# Tuning an antibody against a cytochrome c oxidase subunit 6B2-like protein

The target is a cytochrome c oxidase subunit 6B2-like protein from Syrphini, a tribe of hoverflies, and the sequence used may be a single domain of it.

Target sequence: MPKKKEPVEIKLGSVPKDPRFPSQNQTRYCYESYCDYFRCMKKLEVGQDQESCNYFKKAFTVMCPNDWISKWNDQREAGTFPGRI

The site spans helices and neighboring loops. The binder is an antibody Fv, with residues numbered sequentially along each chain.

Starting design: VH: EVQLVESGGGLVQPGGSLRLSCVASGLTSLFARMSWVRQAPGKGLEWVSAINTVLDTIYYSDSVKGRFTISRDSSMNTLYLQMDSLRVEDTAVYFCARQEGNRDNLFNFGRSARNYWGQGTLVTVSS VL: QSVVTQPPSVSAAPGQKVTISCSGGSFNDPYVRVSWYQQLPGTAPKLLIYDNSKRASGIPDRFSGSKSGTSATLDITGLQTGDEADYYCGTLDTSGRQWVFGGGTKLTVL

Co-folded model of the target and the binder:
């Protein structure tokens, strides 16, 4: 079952396009960072420092549209999230 | 063992405000859904609000949306319910509840036995 | 918004069996998990059953649950006077955003 979604259309303004970083690559990095945050957090016990996981949280917060994060959070709580985490 | 202790209930007039607290101890997982559940005298249980402690997602029942605000201490030991614009129908015992995930079901709390309740705190809204 | 319905009361004699029903349209969805709670007079609720049919820690096997179609049931066998309580079913709705309790069932042990 395909898990990729079309990237959210981003208005880039005057910044020149760089063909090495297409919007599909940003979508992949966004999703991977979201999943990696929870994989990292899963390894922590209560009272352990969470700072080592914050890198991934900052990454997906910057790279992912807010409505994708919201949808994935809803799926996680409903038990329907397709990712392995 | 997880223990939850609510406080902050009392008598308040309609239109007034109260802030409820729930202090948690003995936590065994970072992954939890913490909830406020209320019970009017002689009535059944009514879910009010919840927060997911890792996702920081917040949910409200329609009956309180816009008037109540759930929040938590960054230490994850204390849950709050700020209740504004209180009405007579908000009169109830307010329970704090915590559902913890397990390693195989971090956020699928309906598949976890780890469910804990406080003893409740009474809120009375009366002129 | 999901509606979850329970009978308001049931009764049976000590030693007998009682079945408490819980109906919800969302129960057809295989991802929906039903929980059952016992509330003894003057106390907080206590989890009895989770994941439709699994007993919480410390709950005797005379309590059992199931879900089929749009219905869930809590069966209590070997009734004791200490089982006299209010019983609630509950579930998370299909959106993952709202929790819903049934209206509750008062069990009287006569």

At the outset, heavy Leu30, Phe31, Val54 and Leu55 meet a largely hydrophobic patch that includes target Phe38, Met41, Leu44 and Val46. Heavy Arg33 forms a salt bridge with target Glu77, and light Arg97 forms one with target Asp74.

None of these antibodies has been made or assayed, so every structure and binding effect is a prediction. Each design adds one swap to the incumbent, the best design so far, and is compared with it.

## 1. What does heavy T57L do in CDR-H2?

The swap is predicted to be harmful. Heavy Thr57 rests against target Asn73 and hydrogen-bonds to target Glu77, whereas the leucine design cannot be placed reliably. Leucine has no hydroxyl to offer the carboxylate, which may explain the loss. The starting design remains the incumbent.

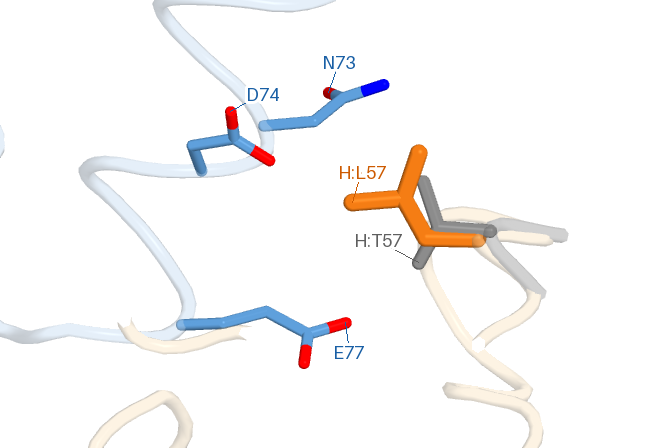
Heavy T57L, overlaid on the earlier pose near target Asn73, Asp74 and Glu77, with the old side chain gray, the new one orange and target residues blue. The close-ups each come from a single predicted structure, whose polar contacts are dashed; the discussion ignores those that don't recur across predictions.

## 2. How does heavy S29R fare in CDR-H1?

Arginine is predicted to be deleterious, and serine stays. Heavy Ser29 only grazes target Val46, and with arginine the binding pose becomes uncertain. A long, charged side chain may be hard to accommodate there.

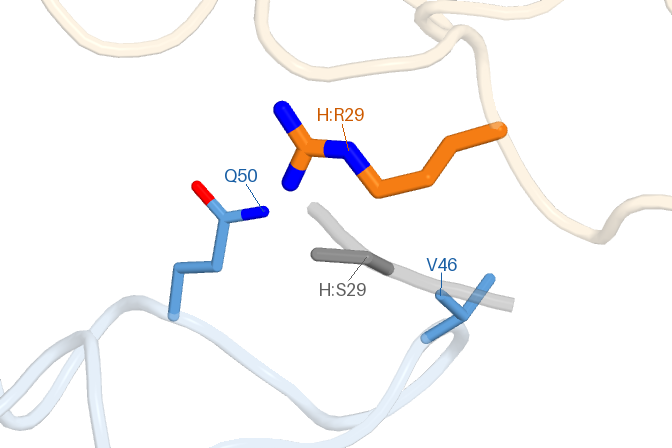
Heavy S29R, overlaid on the earlier pose near target Val46 and Gln50.

## 3. What about the opposite charge, heavy S29D?

This too is predicted to be harmful and is dropped. Serine's faint contact with target Val46 again gives way to an unreliable pose. Since both charges fare poorly, the sign of the charge is unlikely to be the issue.

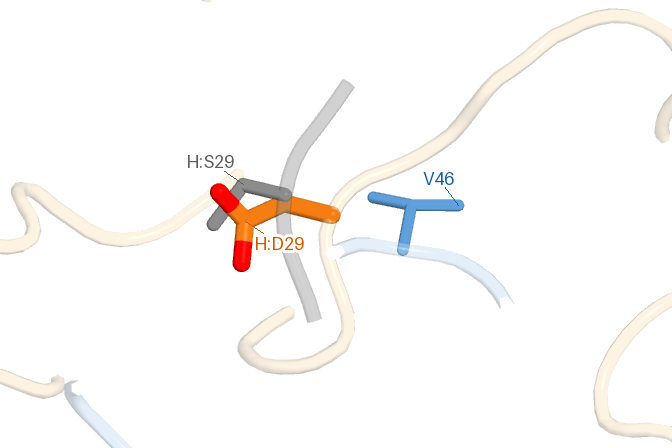
Heavy S29D beside target Val46.

## 4. What does light G96F do in CDR-L3?

The swap is predicted to be beneficial, and this design becomes the incumbent. Light Gly96 hardly reaches target Glu77 and Ala78, while phenylalanine lies against both. The ring probably fills empty space over the alanine methyl and the glutamate's carbon chain. Heavy Asn52 loses its packing against Glu77, apparently an affordable cost.

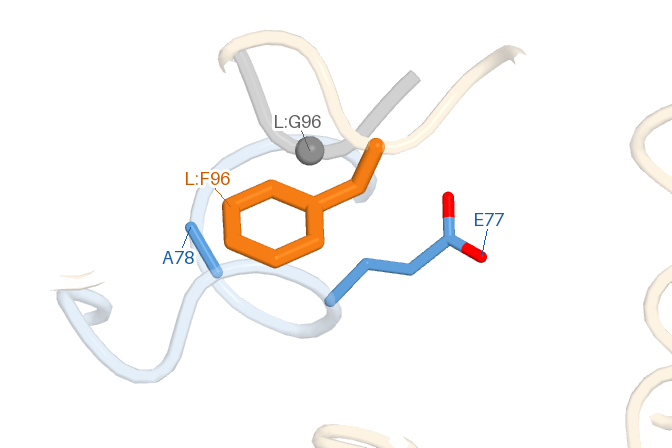
Light G96F with target Glu77 and Ala78.

## 5. How does heavy L30W play out in CDR-H1?

Tryptophan is predicted to be very harmful, so leucine is kept. Heavy Leu30 nestles against target Leu44 and Val46, and the new design has no dependable pose. These aliphatic loop residues may suit leucine's shape better than a broad, rigid ring.

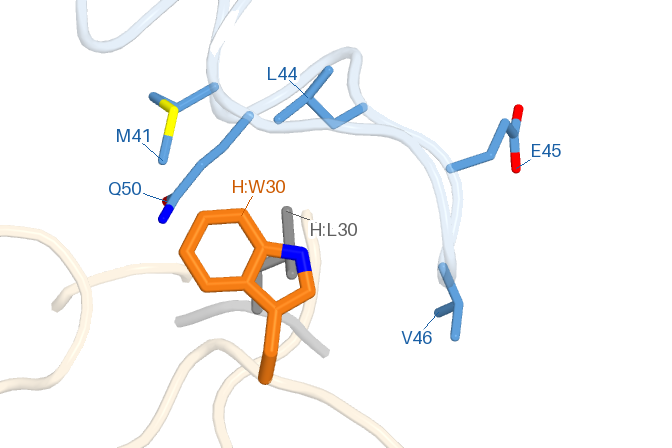
Heavy L30W among target Met41, Leu44, Glu45, Val46 and Gln50.

## 6. Does heavy L106I matter in CDR-H3?

Yes, it is predicted to be strongly deleterious and is discarded. Heavy Leu106 leans on target Lys42, presumably along its hydrocarbon stem; with isoleucine, the placement is in doubt. The two are isomers, so shape is the likely cause, as branching next to the backbone can alter both packing and loop conformation.

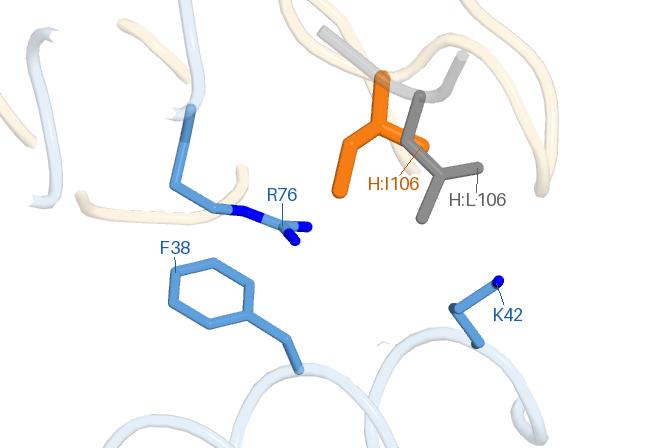
Heavy L106I near target Phe38, Lys42 and Arg76.

## 7. What follows from heavy N108Q in CDR-H3?

Glutamine is predicted to be helpful and joins light Phe96 in the new incumbent. Heavy Asn108 merely brushes target Glu77. Gln108 hydrogen-bonds to the backbone of target Arg76 and sits against target Gly79. The extra methylene seems to bring the same amide within reach of the helix's end.

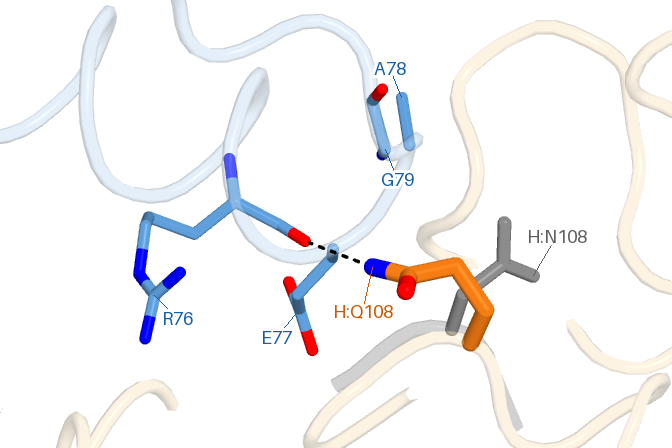
Heavy N108Q with target Arg76, Glu77, Ala78 and Gly79.

## 8. How does a hydrophobic swap, heavy S29I, compare?

It is predicted to be highly deleterious, and the incumbent stands. Isoleucine might seem a natural partner for target Val46, which serine only skims, yet no trustworthy pose emerges. Positive, negative and hydrophobic replacements all fall short here, suggesting that the loop depends on serine's small size or its hydroxyl.

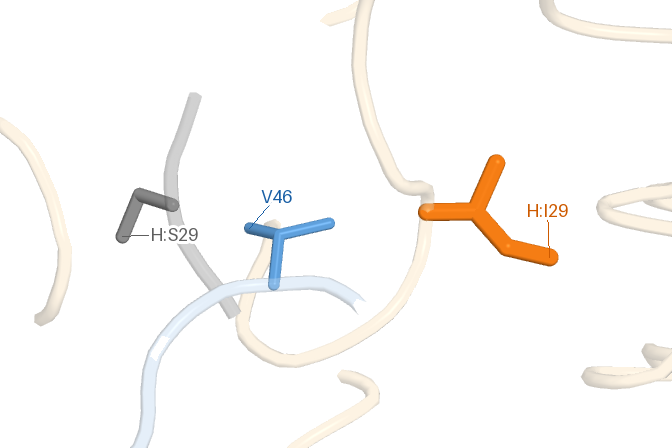
Heavy S29I, overlaid on the earlier pose near target Val46.

## 9. What is the effect of heavy F109S in CDR-H3?

The swap is predicted to be harmful and is not kept. Neither side chain touches the target consistently, but contacts shift elsewhere. Heavy Arg33 regains its salt bridge to target Glu77, heavy Val54 meets target Tyr37, and light Thr94 meets target Ala78.

Meanwhile, heavy Gln108 loses its bond to the target Arg76 backbone, and light Phe96 leaves Ala78. In this incumbent, the ring may help position those two residues.

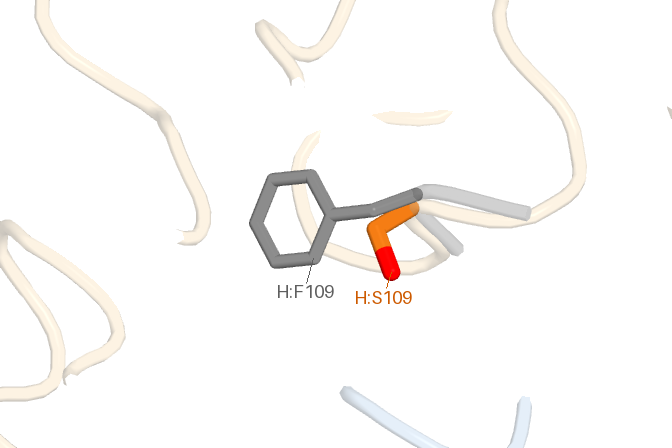
Heavy F109S, with no target residue close enough to draw.

## 10. How does heavy L27N fare in CDR-H1?

Asparagine is predicted to be severely deleterious, so leucine remains. Heavy Leu27 lies against target Val46, and the new design's pose is unresolved. A polar amide is probably a poor substitute for that hydrophobic contact, and it may also unsettle the loop.

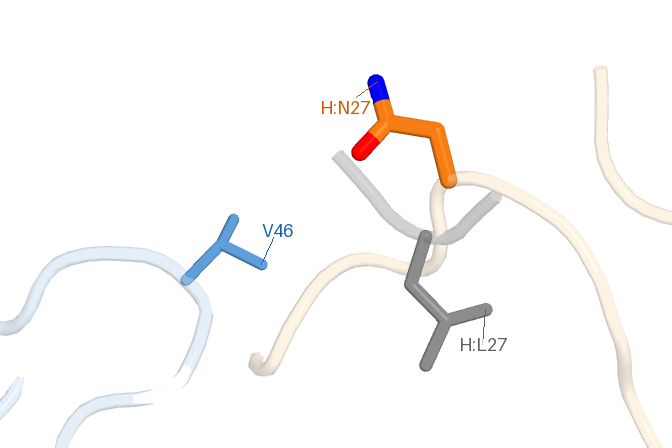
Heavy L27N beside target Val46.

## 11. What happens with heavy D56N in CDR-H2?

This swap is predicted to be very harmful and is set aside. In the incumbent, heavy Asp56 forms a salt bridge with target Lys57, while the asparagine design cannot be positioned with confidence. Asparagine is nearly the same shape but uncharged, which points to the lost charge pairing.

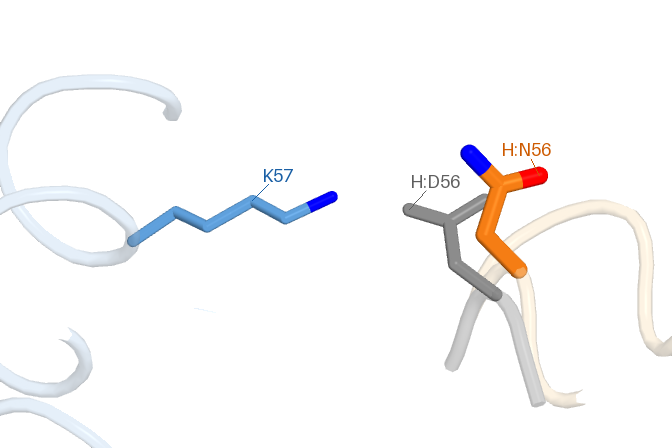
Heavy D56N, overlaid on the earlier pose near target Lys57.

## 12. What does heavy V54P do in CDR-H2?

Proline is predicted to be highly beneficial and passes into the new incumbent. Heavy Val54 contacts target Phe38 and Met41; Pro54 keeps Met41 and trades Phe38 for Tyr37. Heavy Phe31 picks up Phe38, heavy Leu55 also reaches Tyr37, and heavy Arg33 recovers its salt bridge to target Glu77.

In exchange, Leu55 leaves target Asn73 and Glu77, and heavy Leu27 leaves target Val46. Proline restricts the backbone, so it may hold the loop in a shape that seats the hydrophobic residues better against the helix.

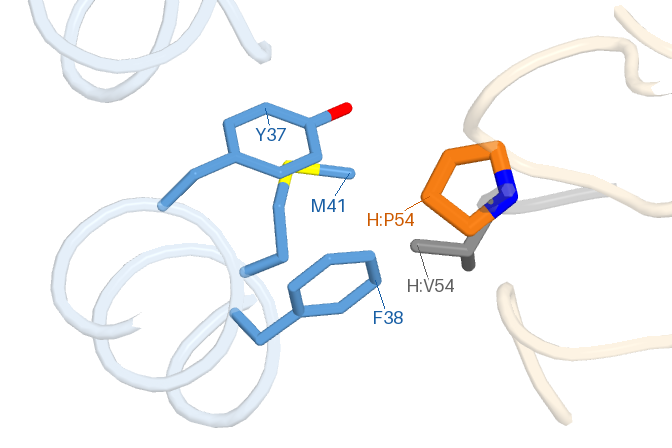
Heavy V54P with target Tyr37, Phe38 and Met41.

## 13. How does heavy F109S behave in this incumbent?

Now it is predicted to be neutral, and the incumbent holds. Heavy Phe109 here rests on target Glu77, and serine replaces that packing with backbone and side-chain hydrogen bonds to it. Heavy Phe107 loses touch with target Ile85. Gains and losses appear to balance, a reminder that a swap's effect depends on the design around it.

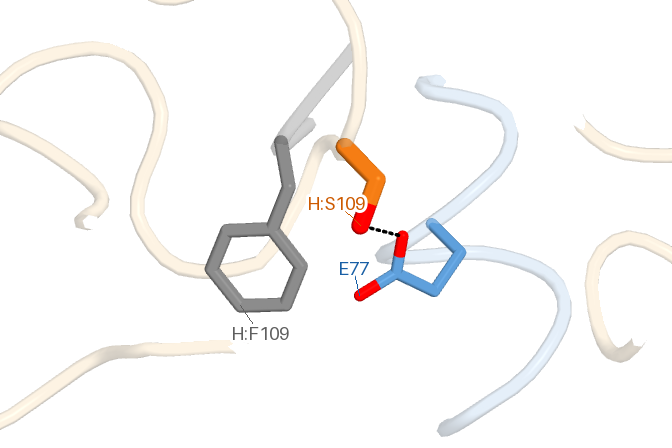
Heavy F109S beside target Glu77.

## 14. What comes of light S95N in CDR-L3?

Asparagine is predicted to be harmless but brings no gain, so serine stays. Both make only glancing contact with target Asp74, as might be expected at the rim of an interface.

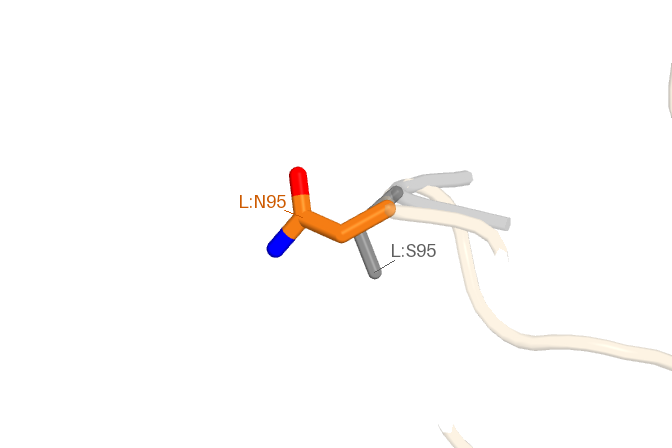
Light S95N, with no target residue near enough to show.

## 15. How does heavy F107W fare in CDR-H3?

The larger ring is predicted to be neutral and is not adopted. Phenylalanine and tryptophan both fit against target Phe38, Arg76 and Ile85. An aromatic face suits hydrophobic neighbors and arginine's flat charged group alike, and the extra bulk finds no new partner.

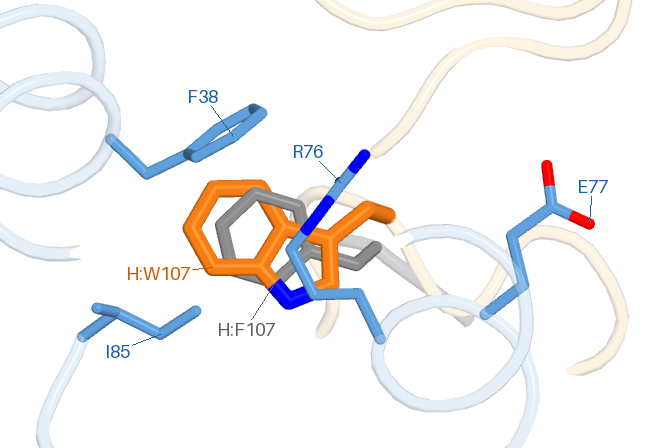
Heavy F107W among target Phe38, Arg76, Glu77 and Ile85.

## 16. What does heavy P54D change in CDR-H2?

Aspartate is predicted to be deleterious, so proline remains. Heavy Pro54 sits against target Tyr37 and Met41. Asp54 instead makes a backbone hydrogen bond to Tyr37, touches target Phe38 and forms a salt bridge with target Arg76, while heavy Phe31 loses Phe38. The new polar bonds probably cannot repay the lost rigidity and the cost of placing a charge in a hydrophobic patch.

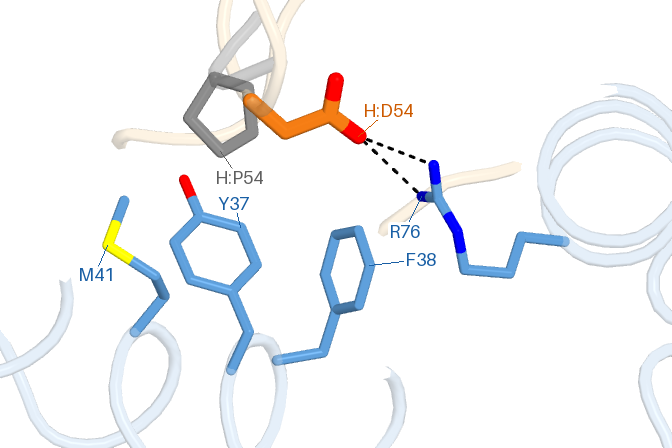
Heavy P54D with target Tyr37, Phe38, Met41 and Arg76.

## 17. What is the effect of heavy F109Y in CDR-H3?

Tyrosine is predicted to be neutral, leaving the incumbent in place. Either ring lies against target Glu77. With tyrosine, heavy Gln108 gains contact with target Ala78 but loses its bond to the target Arg76 backbone, and heavy Arg111 loses its bond to the Ala78 backbone. The contacts do not make clear why these losses cost so little.

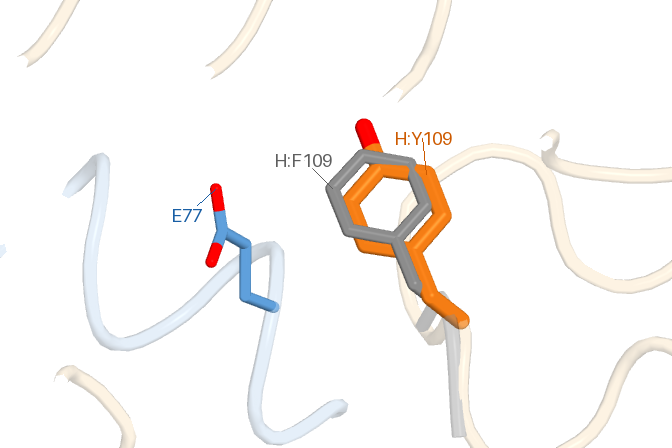
Heavy F109Y beside target Glu77.

## What this target wants from a binder

The best design overall is design 12, which carries light G96F, heavy N108Q and heavy V54P. It is predicted to bind far better than the start, with a confidently modelled interface.

Final design: VH: EVQLVESGGGLVQPGGSLRLSCVASGLTSLFARMSWVRQAPGKGLEWVSAINTPLDTIYYSDSVKGRFTISRDSSMNTLYLQMDSLRVEDTAVYFCARQEGNRDNLFQFGRSARNYWGQGTLVTVSS VL: QSVVTQPPSVSAAPGQKVTISCSGGSFNDPYVRVSWYQQLPGTAPKLLIYDNSKRASGIPDRFSGSKSGTSATLDITGLQTGDEADYYCGTLDTSFRQWVFGGGTKLTVL

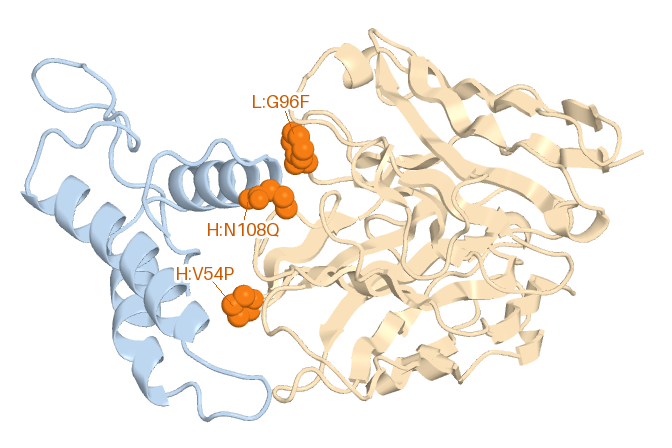
The final complex, with the target pale blue, the binder pale orange and side chains that differ from the start as orange spheres.

The predictions favor closely fitted nonpolar side chains over target Tyr37, Phe38, Met41 and Lys42, supplied by heavy Phe31, Pro54, Leu55 and Leu106. Heavy Leu30 covers the loop from target Leu44 to Val46, and either phenylalanine or tryptophan serves at heavy 107.

Around target Glu77, they favor mixed chemistry: a positive charge at heavy Arg33, a hydrogen bond from heavy Asn52 and a ring at light Phe96. Heavy Gln108 and Arg111 bond to the nearby target backbone, light Tyr31 covers target Ala78 to Thr80, and light Arg97 pairs with target Asp74. Light 95 and, in the final design, heavy 109 tolerate the alternatives tried.

The predictions disfavor larger residues at heavy 29, tryptophan at heavy 30, isoleucine at heavy 106 and aspartate at heavy 54. They also argue against removing the hydrophobic side chain of heavy Leu27, the charge of heavy Asp56 or the hydroxyl of heavy Thr57, although those swaps were tried only before Pro54 rearranged the contacts.